# Design review: a helical minibinder against catalase

The binder covers a mostly helical surface of its target, catalase. One target helix offers a stripe of aromatic and aliphatic side chains bordered by lysines, and neighbouring helices extend this hydrophobic patch. The binder has 64 residues arranged in four helices.

Target sequence, which may be one domain of the protein: MEDKVKNFIGHFKTITNHKLLVMKYCFRVGLYKQGILHDLSKYTWVEFSTGIKYYRGTVSPNGIQKLEEGYSMAWLHHKGRNKHHFEYWIDYGVREEEGLKGMKMPDKYVVEMFIDRMCASKNYLKDQYTNSSPLEYYNARKEYYVMNESSRELLESLLNKLATEGEVCTLKYIKEILK

Starting binder sequence: MSEEEKQRALERFAEAVGFTVKQAYDAFQRIAKDLGFTYEEVLKLATGHATLSEVMFEKARAAQ

Folding the sequences together gives this model.
């Protein structure tokens, strides 16, 4: 009982602080609507109840749900409603033999995905965060991504620029490419 | 929200998540303190009576 109350408090604070941080960065690069709308689905009961049950503070509750239940309804709900996740853009190719492939994401959603990943790294790693952290997380998982090549190239360029030139430079570059 | 609407929303939330009303109230107050929100703002967010964007818009209006 008391553990569920602690999970509720921790999860609520985590998703709210994350959204506020993402909104701040989105606004700084001119993505006002996307910053306002980012991750609102996390407050729905489908997604929020997973946070109450599986909050750990160091990893996504959706990942814990998947380990415990075999799949995550919260994650399925989330990715189906949020264009800043590359999974939203997976569809069949023109010919059936092509199977599932990543469709090109508009640049503004690739930028939101980048900001989301940077902010998540900051929130989870805290004092251990470095400008290389988002790139390191991406590199560890990139072989499993089903993502359009031009969208992948843009995401990688932003991650590498953050790692080598820092945040100020990267945000300035983003403002130029979104013009 | 009227005081009666807030109390009913608190009670319904507590029942839905399996908290006592006191536990839910104390959790909302703790969250409000930690995030710099009012109790009512947290209540609205948690119970679906407002989105975070709506709460932040109202806070910005009140601050001018």
């Amino acid at each position: 009982m008391e553990d569920k109350v602690k999970n509720f408090i921790g999860h609520f604070k985590t998703i709210t602080n994350h959204k506020l941080l993402v909104m701040k960065y989105c606004f700084r690069v001119g993505l006002y609507k996307q910053g306002i709308l980012h991750d609102l689905s996390k407050y729905t009961w489908v997604e929020f109840s997973t946070g109450i049950k599986y909050y750990r503070g160091t990893v996504s509750p959706n990942g814990i749900q998947k380990l415990e239940e075999g799949y995550s309804m919260a994650w399925l709900h989330h990715k189906g409603r949020n264009k800043h996740h590359f999974e939203y853009w997976i569809d069949y190719g023109v010919r059936e033999e092509e199977g599932l492939k990543g469709m090109k994401m508009p640049d503004k959603y690739v930028v939101e995905m980048f900001i989301d990943r940077m902010c998540a790294s900051k929130n989870y790693l805290k004092d251990q965060y470095t400008n290389s952290s988002p790139l390191e997380y991406y590199n560890a998982r990139k072989e499993y991504y089903v993502m359009n090549e031009s969208s992948r190239e843009l995401l990688e360029s932003l991650l590498n620029k953050l790692a080598t030139e820092g945040e100020v430079c990267t945000l300035k570059y983003i403002k130029e490419i979104l013009k | 929200m009227s005081e009666e609407e807030k109390q009913r929303a608190l009670e319904r939330f507590a029942e839905a998540v399996g908290f006592t009303v006191k536990q839910a109230y104390d959790a909302f107050q703790r969250i409000a303190k930690d995030l710099g929100f009012t109790y009512e703002e947290v209540l609205k967010l948690a119970t679906g009576h407002a989105t975070l964007s709506e709460v932040m818009f109202e806070k910005a209006r009140a601050a001018q």

All structures and effects on binding described here are computer predictions, and none has been measured.

## The binder's aromatic residues at target Phe8

The first variant has leucine in place of Phe13, a residue of binder helix 1 that rests against target Phe8. The edit is predicted to be strongly deleterious. No reliable bound arrangement emerges, so the leucine's contacts are unknown. A smaller, branched side chain probably cannot reproduce the contact between the rings.

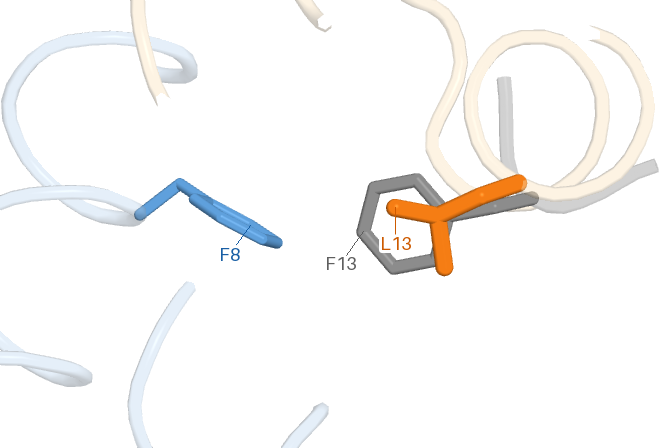
Leucine in place of binder Phe13 beside target Phe8, with the old side chain in gray, the new one in orange and the target in blue. Here and below, any dashes link polar atoms that lie close in one sampled model; the discussion ignores those that don't recur across predictions.

Next comes leucine in place of Phe19, which lies in the loop after binder helix 1 and touches target Lys4, Val5 and Phe8. Computed binding goes down sharply against the starting design, and the binder's placement becomes uncertain. Leucine is hydrophobic too, but may cover too little of the surface that the flat ring spans.

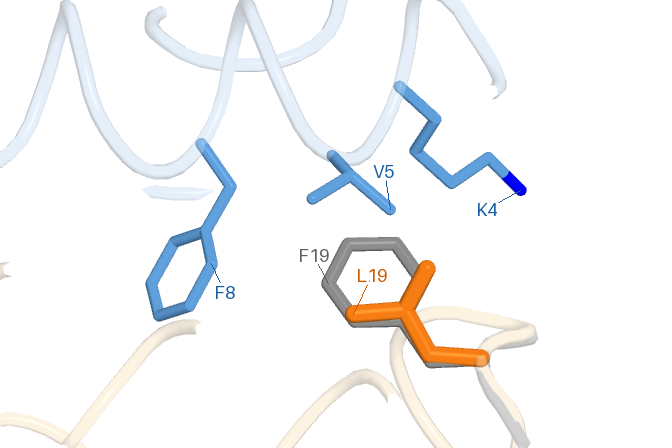
Leucine in place of binder Phe19, with target Lys4, Val5 and Phe8.

Methionine in place of binder Phe13 offers target Phe8 a flexible chain where it had a ring. This variant is predicted to be highly deleterious and yields no dependable complex. Methionine can adapt its shape more than leucine can, which suggests that flexibility does not make up for the missing ring.

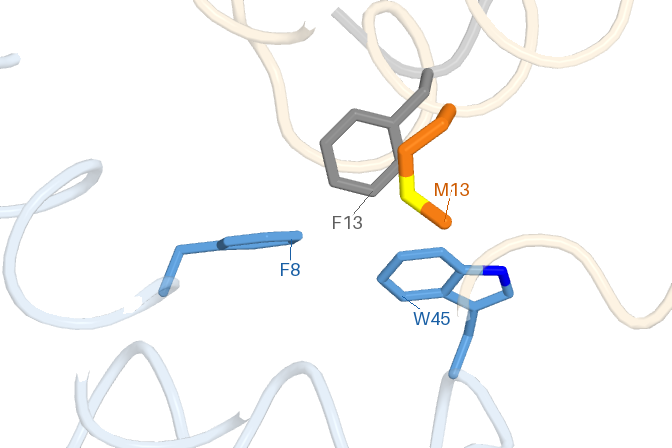
Methionine in place of binder Phe13, with target Phe8 and Trp45.

## Along the target's first helix

Another variant carries glutamate in place of Arg30, which reaches from binder helix 2 to target Ile9. Computed binding goes far down, with no well-defined docking. Arginine's long aliphatic stem can lie against an isoleucine, whereas glutamate is shorter and oppositely charged. Either difference could be responsible.

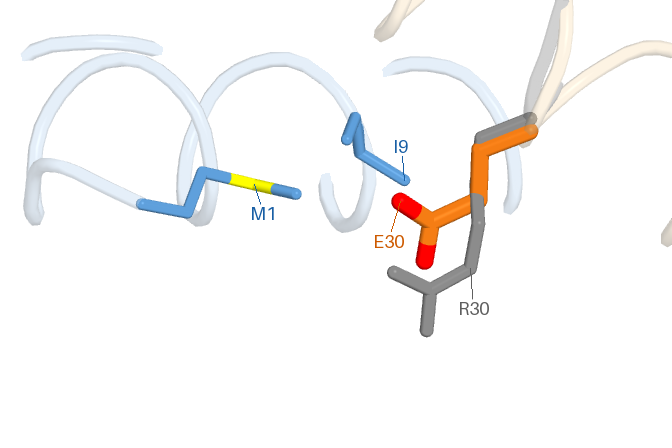
Glutamate in place of binder Arg30, with target Met1 and Ile9.

Back in the binder's loop, tryptophan in place of Phe19 enlarges the ring that meets target Lys4, Val5 and Phe8. The change is predicted to be strongly deleterious, and the new ring cannot be located with confidence. Aromatic character alone appears insufficient, perhaps because the indole is too bulky for this site.

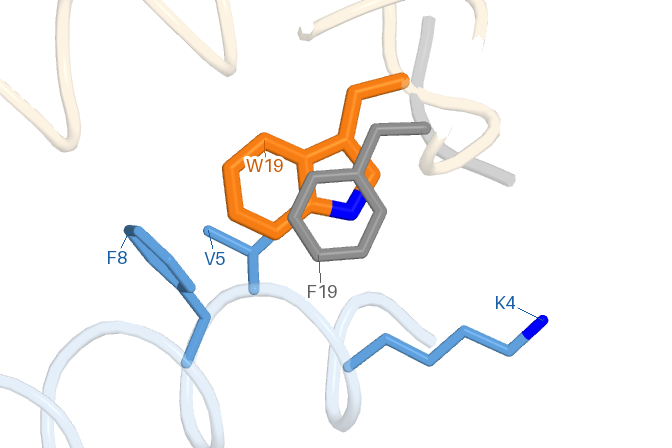
Tryptophan in place of binder Phe19, with target Lys4, Val5 and Phe8.

Glutamate in place of Gln23 alters a residue of binder helix 2 that leans on target Val5. Computed binding goes down by a wide margin, leaving the bound geometry unresolved. Since the two side chains have nearly the same shape, the likely cost is a negative charge beside a nonpolar surface, or the loss of the amide's hydrogen-bond donor.

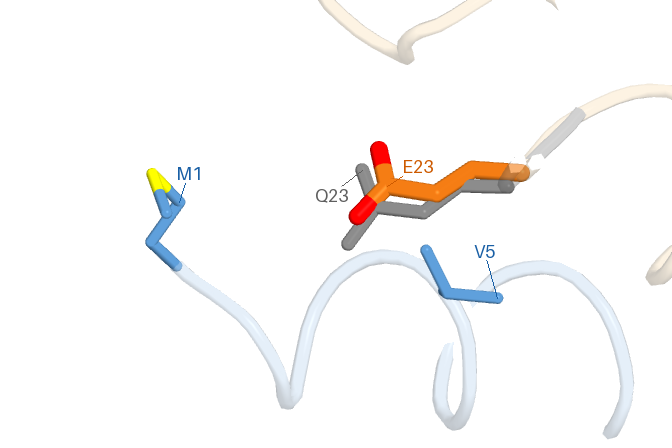
Glutamate in place of binder Gln23, with target Met1 and Val5.

With threonine in place of binder Phe19, a small polar residue takes over the position facing target Lys4, Val5 and Phe8. This is predicted to be severely deleterious, and no trustworthy contacts can be read. Taken with leucine and tryptophan, it suggests that the site depends on phenylalanine's particular size and shape.

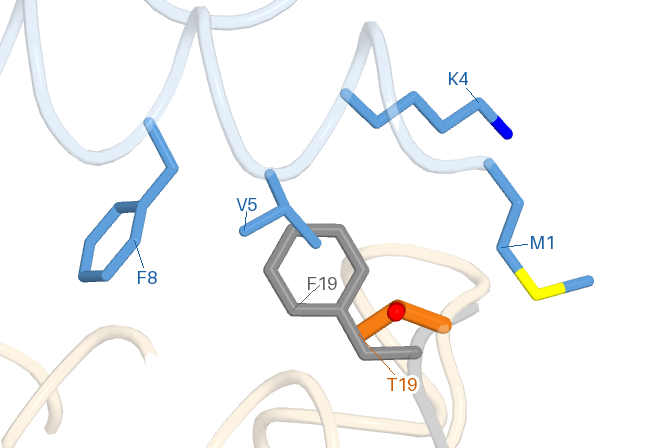
Threonine in place of binder Phe19, with target Met1, Lys4, Val5 and Phe8.

Farther along binder helix 2, a variant has serine in place of Asp34, which lies against target Lys13 and forms a salt bridge with it. Computed binding goes down steeply, and the binder has no clear position on the target. Serine is uncharged and cannot form that ion pair, which may help hold the edge of the interface in register.

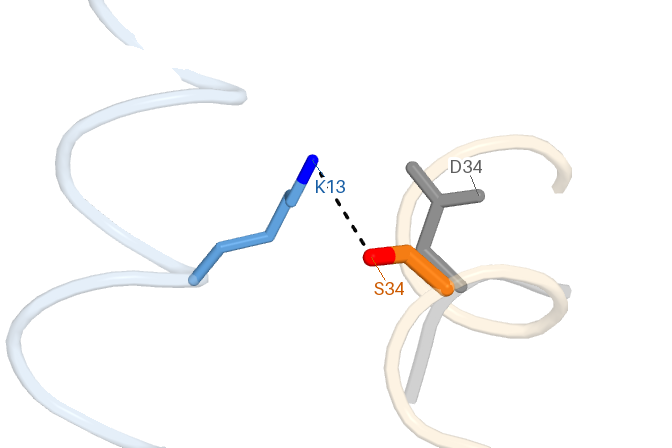
Serine in place of binder Asp34, with target Lys13.

## The hydrophobic centre around target Phe12

Tyrosine in place of Ile31 changes the residue of binder helix 2 that nestles among target Phe8, Ile9 and Phe12. The edit is predicted to be strongly deleterious, with no convincing complex. A large, rigid ring probably crowds this space, and its hydroxyl may be buried without a partner.

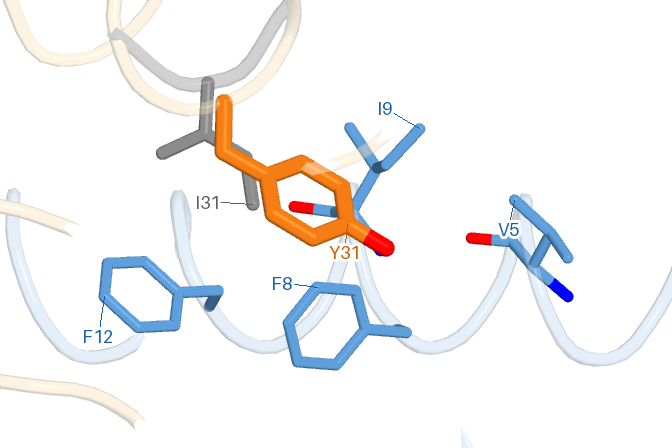
Tyrosine in place of binder Ile31, overlaid on the earlier design's pose, with target Val5, Phe8, Ile9 and Phe12.

On binder helix 3, the edit is tyrosine in place of Val42, another neighbour of target Phe12. Here computed binding goes down heavily, and how the chains meet is left in doubt. A space suited to compact valine may have no room for a phenol ring.

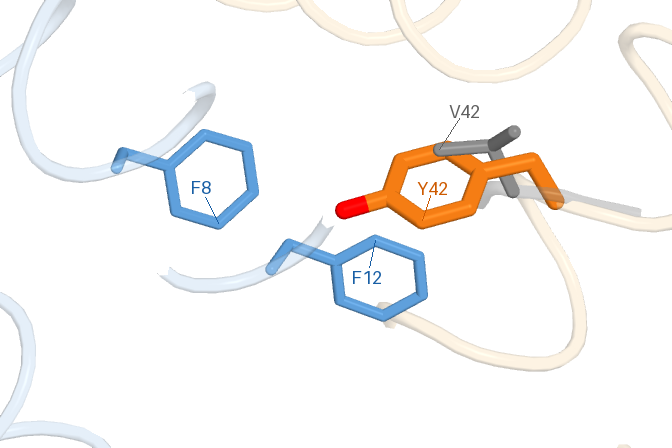
Tyrosine in place of binder Val42, with target Phe8 and Phe12.

Glutamine in place of binder Phe13 puts an amide at the position touching target Phe8. It is predicted to be highly deleterious and gives no reliable pose. Polarity may contribute, but nonpolar leucine and methionine also fare badly, so the loss of the ring is the simplest shared explanation.

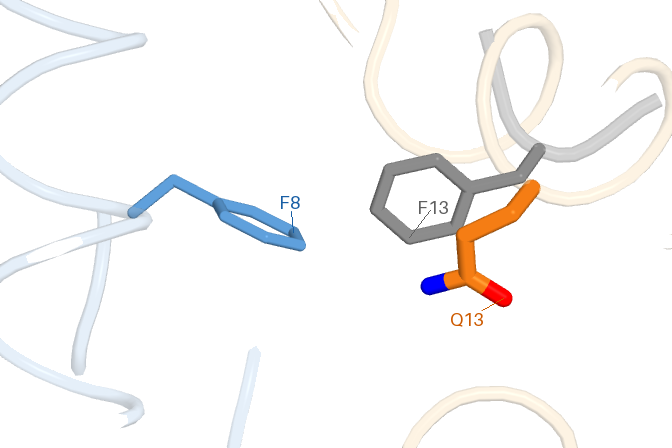
Glutamine in place of binder Phe13, with target Phe8.

A further variant has methionine in place of Leu45, which contacts target Phe12 from binder helix 3. Computed binding goes up relative to the starting design. Methionine touches the same Phe12, so the contacts alone do not explain the gain, though its longer, unbranched chain may settle more closely against the ring. The edit is carried forward, and this variant becomes the best design so far.

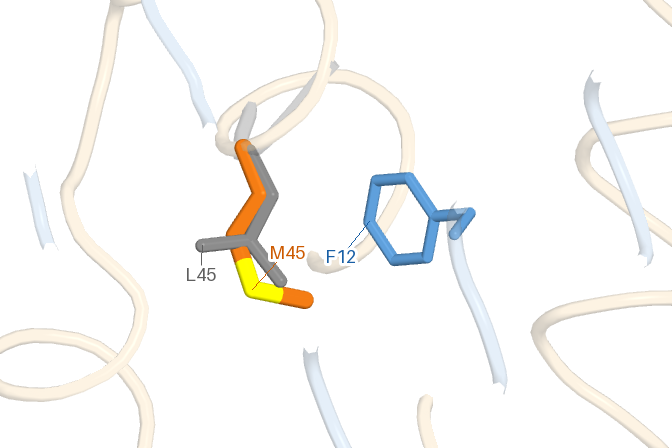
Methionine in place of binder Leu45, with target Phe12.

## Binder helix 2 and the loop that follows

On the Met45 background, histidine in place of Phe37 alters the binder loop residue that covers target Thr16. Against the best design so far, this is predicted to be strongly deleterious, and the binding mode is uncertain. Histidine's smaller, more polar ring may shield the threonine less well or give the loop less support.

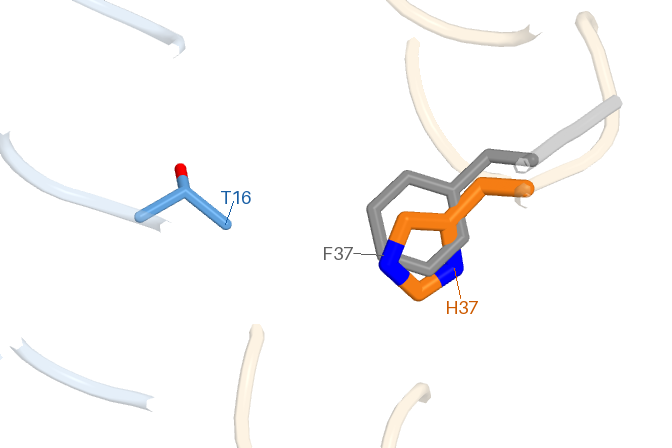
Histidine in place of binder Phe37, with target Thr16.

Leucine in place of Phe28 changes a residue of binder helix 2 that adjoins target Phe8. Computed binding goes down sharply. Leucine still reaches Phe8, but binder Val17 loses a contact with target Ile52, and binder Phe37 parts from target Thr16. These distant losses suggest that the Phe28 ring helps set how the whole binder sits.

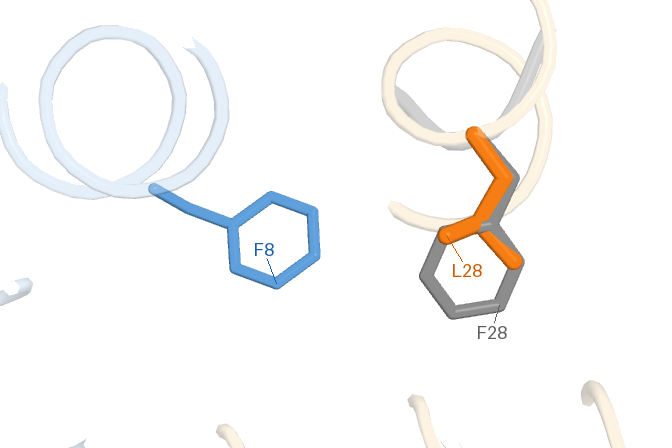
Leucine in place of binder Phe28, with target Phe8.

Leucine in place of binder Ile31 moves the branch point of the side chain lying among target Phe8, Ile9 and Phe12. The swap is predicted to be about neutral. Leucine keeps those partners and also reaches target Lys13, without evident benefit. Given the tyrosine result, this site seems to accept aliphatic residues of similar volume. The best design so far retains Ile31.

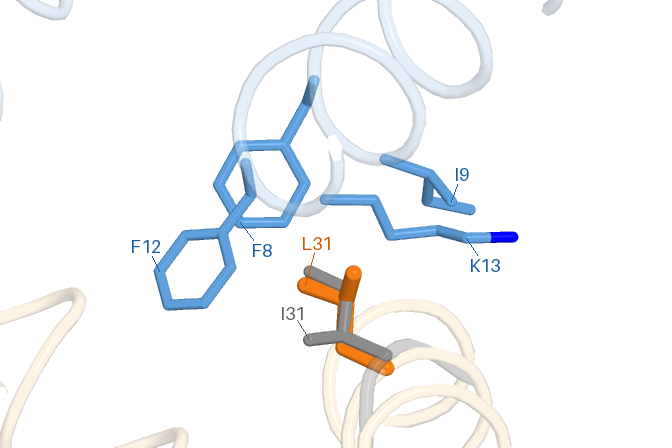
Leucine in place of binder Ile31, with target Phe8, Ile9, Phe12 and Lys13.

## Binder helix 4 at target Leu20

On binder helix 4, a variant has phenylalanine in place of Met56, which touches target Leu20. The edit is predicted to be beneficial compared with the best design so far, and it is kept. The ring retains Leu20 and adds target Lys19, Leu40 and Tyr43, probably filling a hydrophobic hollow between target helices that methionine only partly occupies.

Nearby contacts shift as well. Binder Phe37 gains target Leu20, binder Met45 gains target Tyr43, and binder Leu52 leaves target Thr16 and Lys19 for Leu40. This repacking may contribute to the predicted gain.

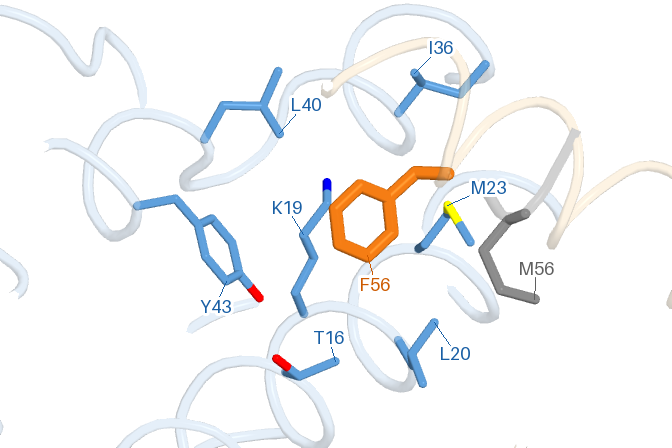
Phenylalanine in place of binder Met56, with target Thr16, Lys19, Leu20, Met23, Ile36, Leu40 and Tyr43.

## The interface as a whole

The best design overall combines methionine in place of Leu45 with phenylalanine in place of Met56. Its computed binding is far above that of the starting design, and its interface is predicted with confidence.

Final binder sequence: MSEEEKQRALERFAEAVGFTVKQAYDAFQRIAKDLGFTYEEVLKMATGHATLSEVFFEKARAAQ

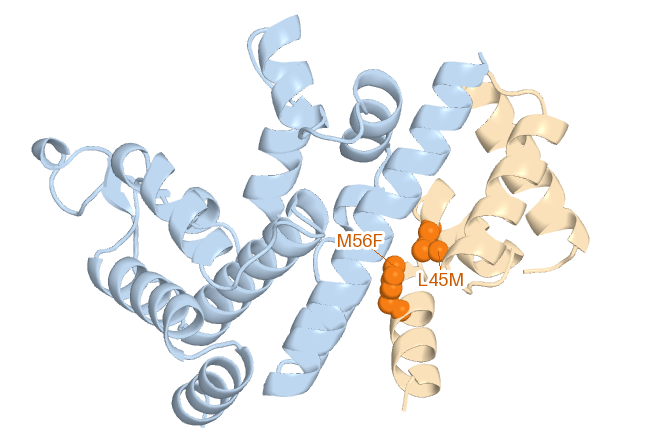
The final complex, with the target in pale blue, the binder in pale orange and the binder's changed side chains, Met45 and Phe56, as orange spheres.

The predictions favor a closely fitted hydrophobic face. Around target Phe8, they favor phenylalanine at binder positions 13, 19 and 28. Around target Phe12, they favor isoleucine or leucine at binder position 31, compact valine at 42 and flexible methionine at 45. Phenylalanine is also preferred at binder position 37, over target Thr16 and Leu20, and at 56, where it extends the interface to target Leu40 and Tyr43.

At the rim, the predictions favor keeping binder Asp34 paired with target Lys13. They also favor Gln23 and Arg30 over glutamate, although Arg30 is not among the final design's contacts. The changes they weigh against are replacing the tested phenylalanines, putting tyrosine at binder position 31 or 42, removing the salt bridge, and placing negative charge beside target Val5 or Ile9.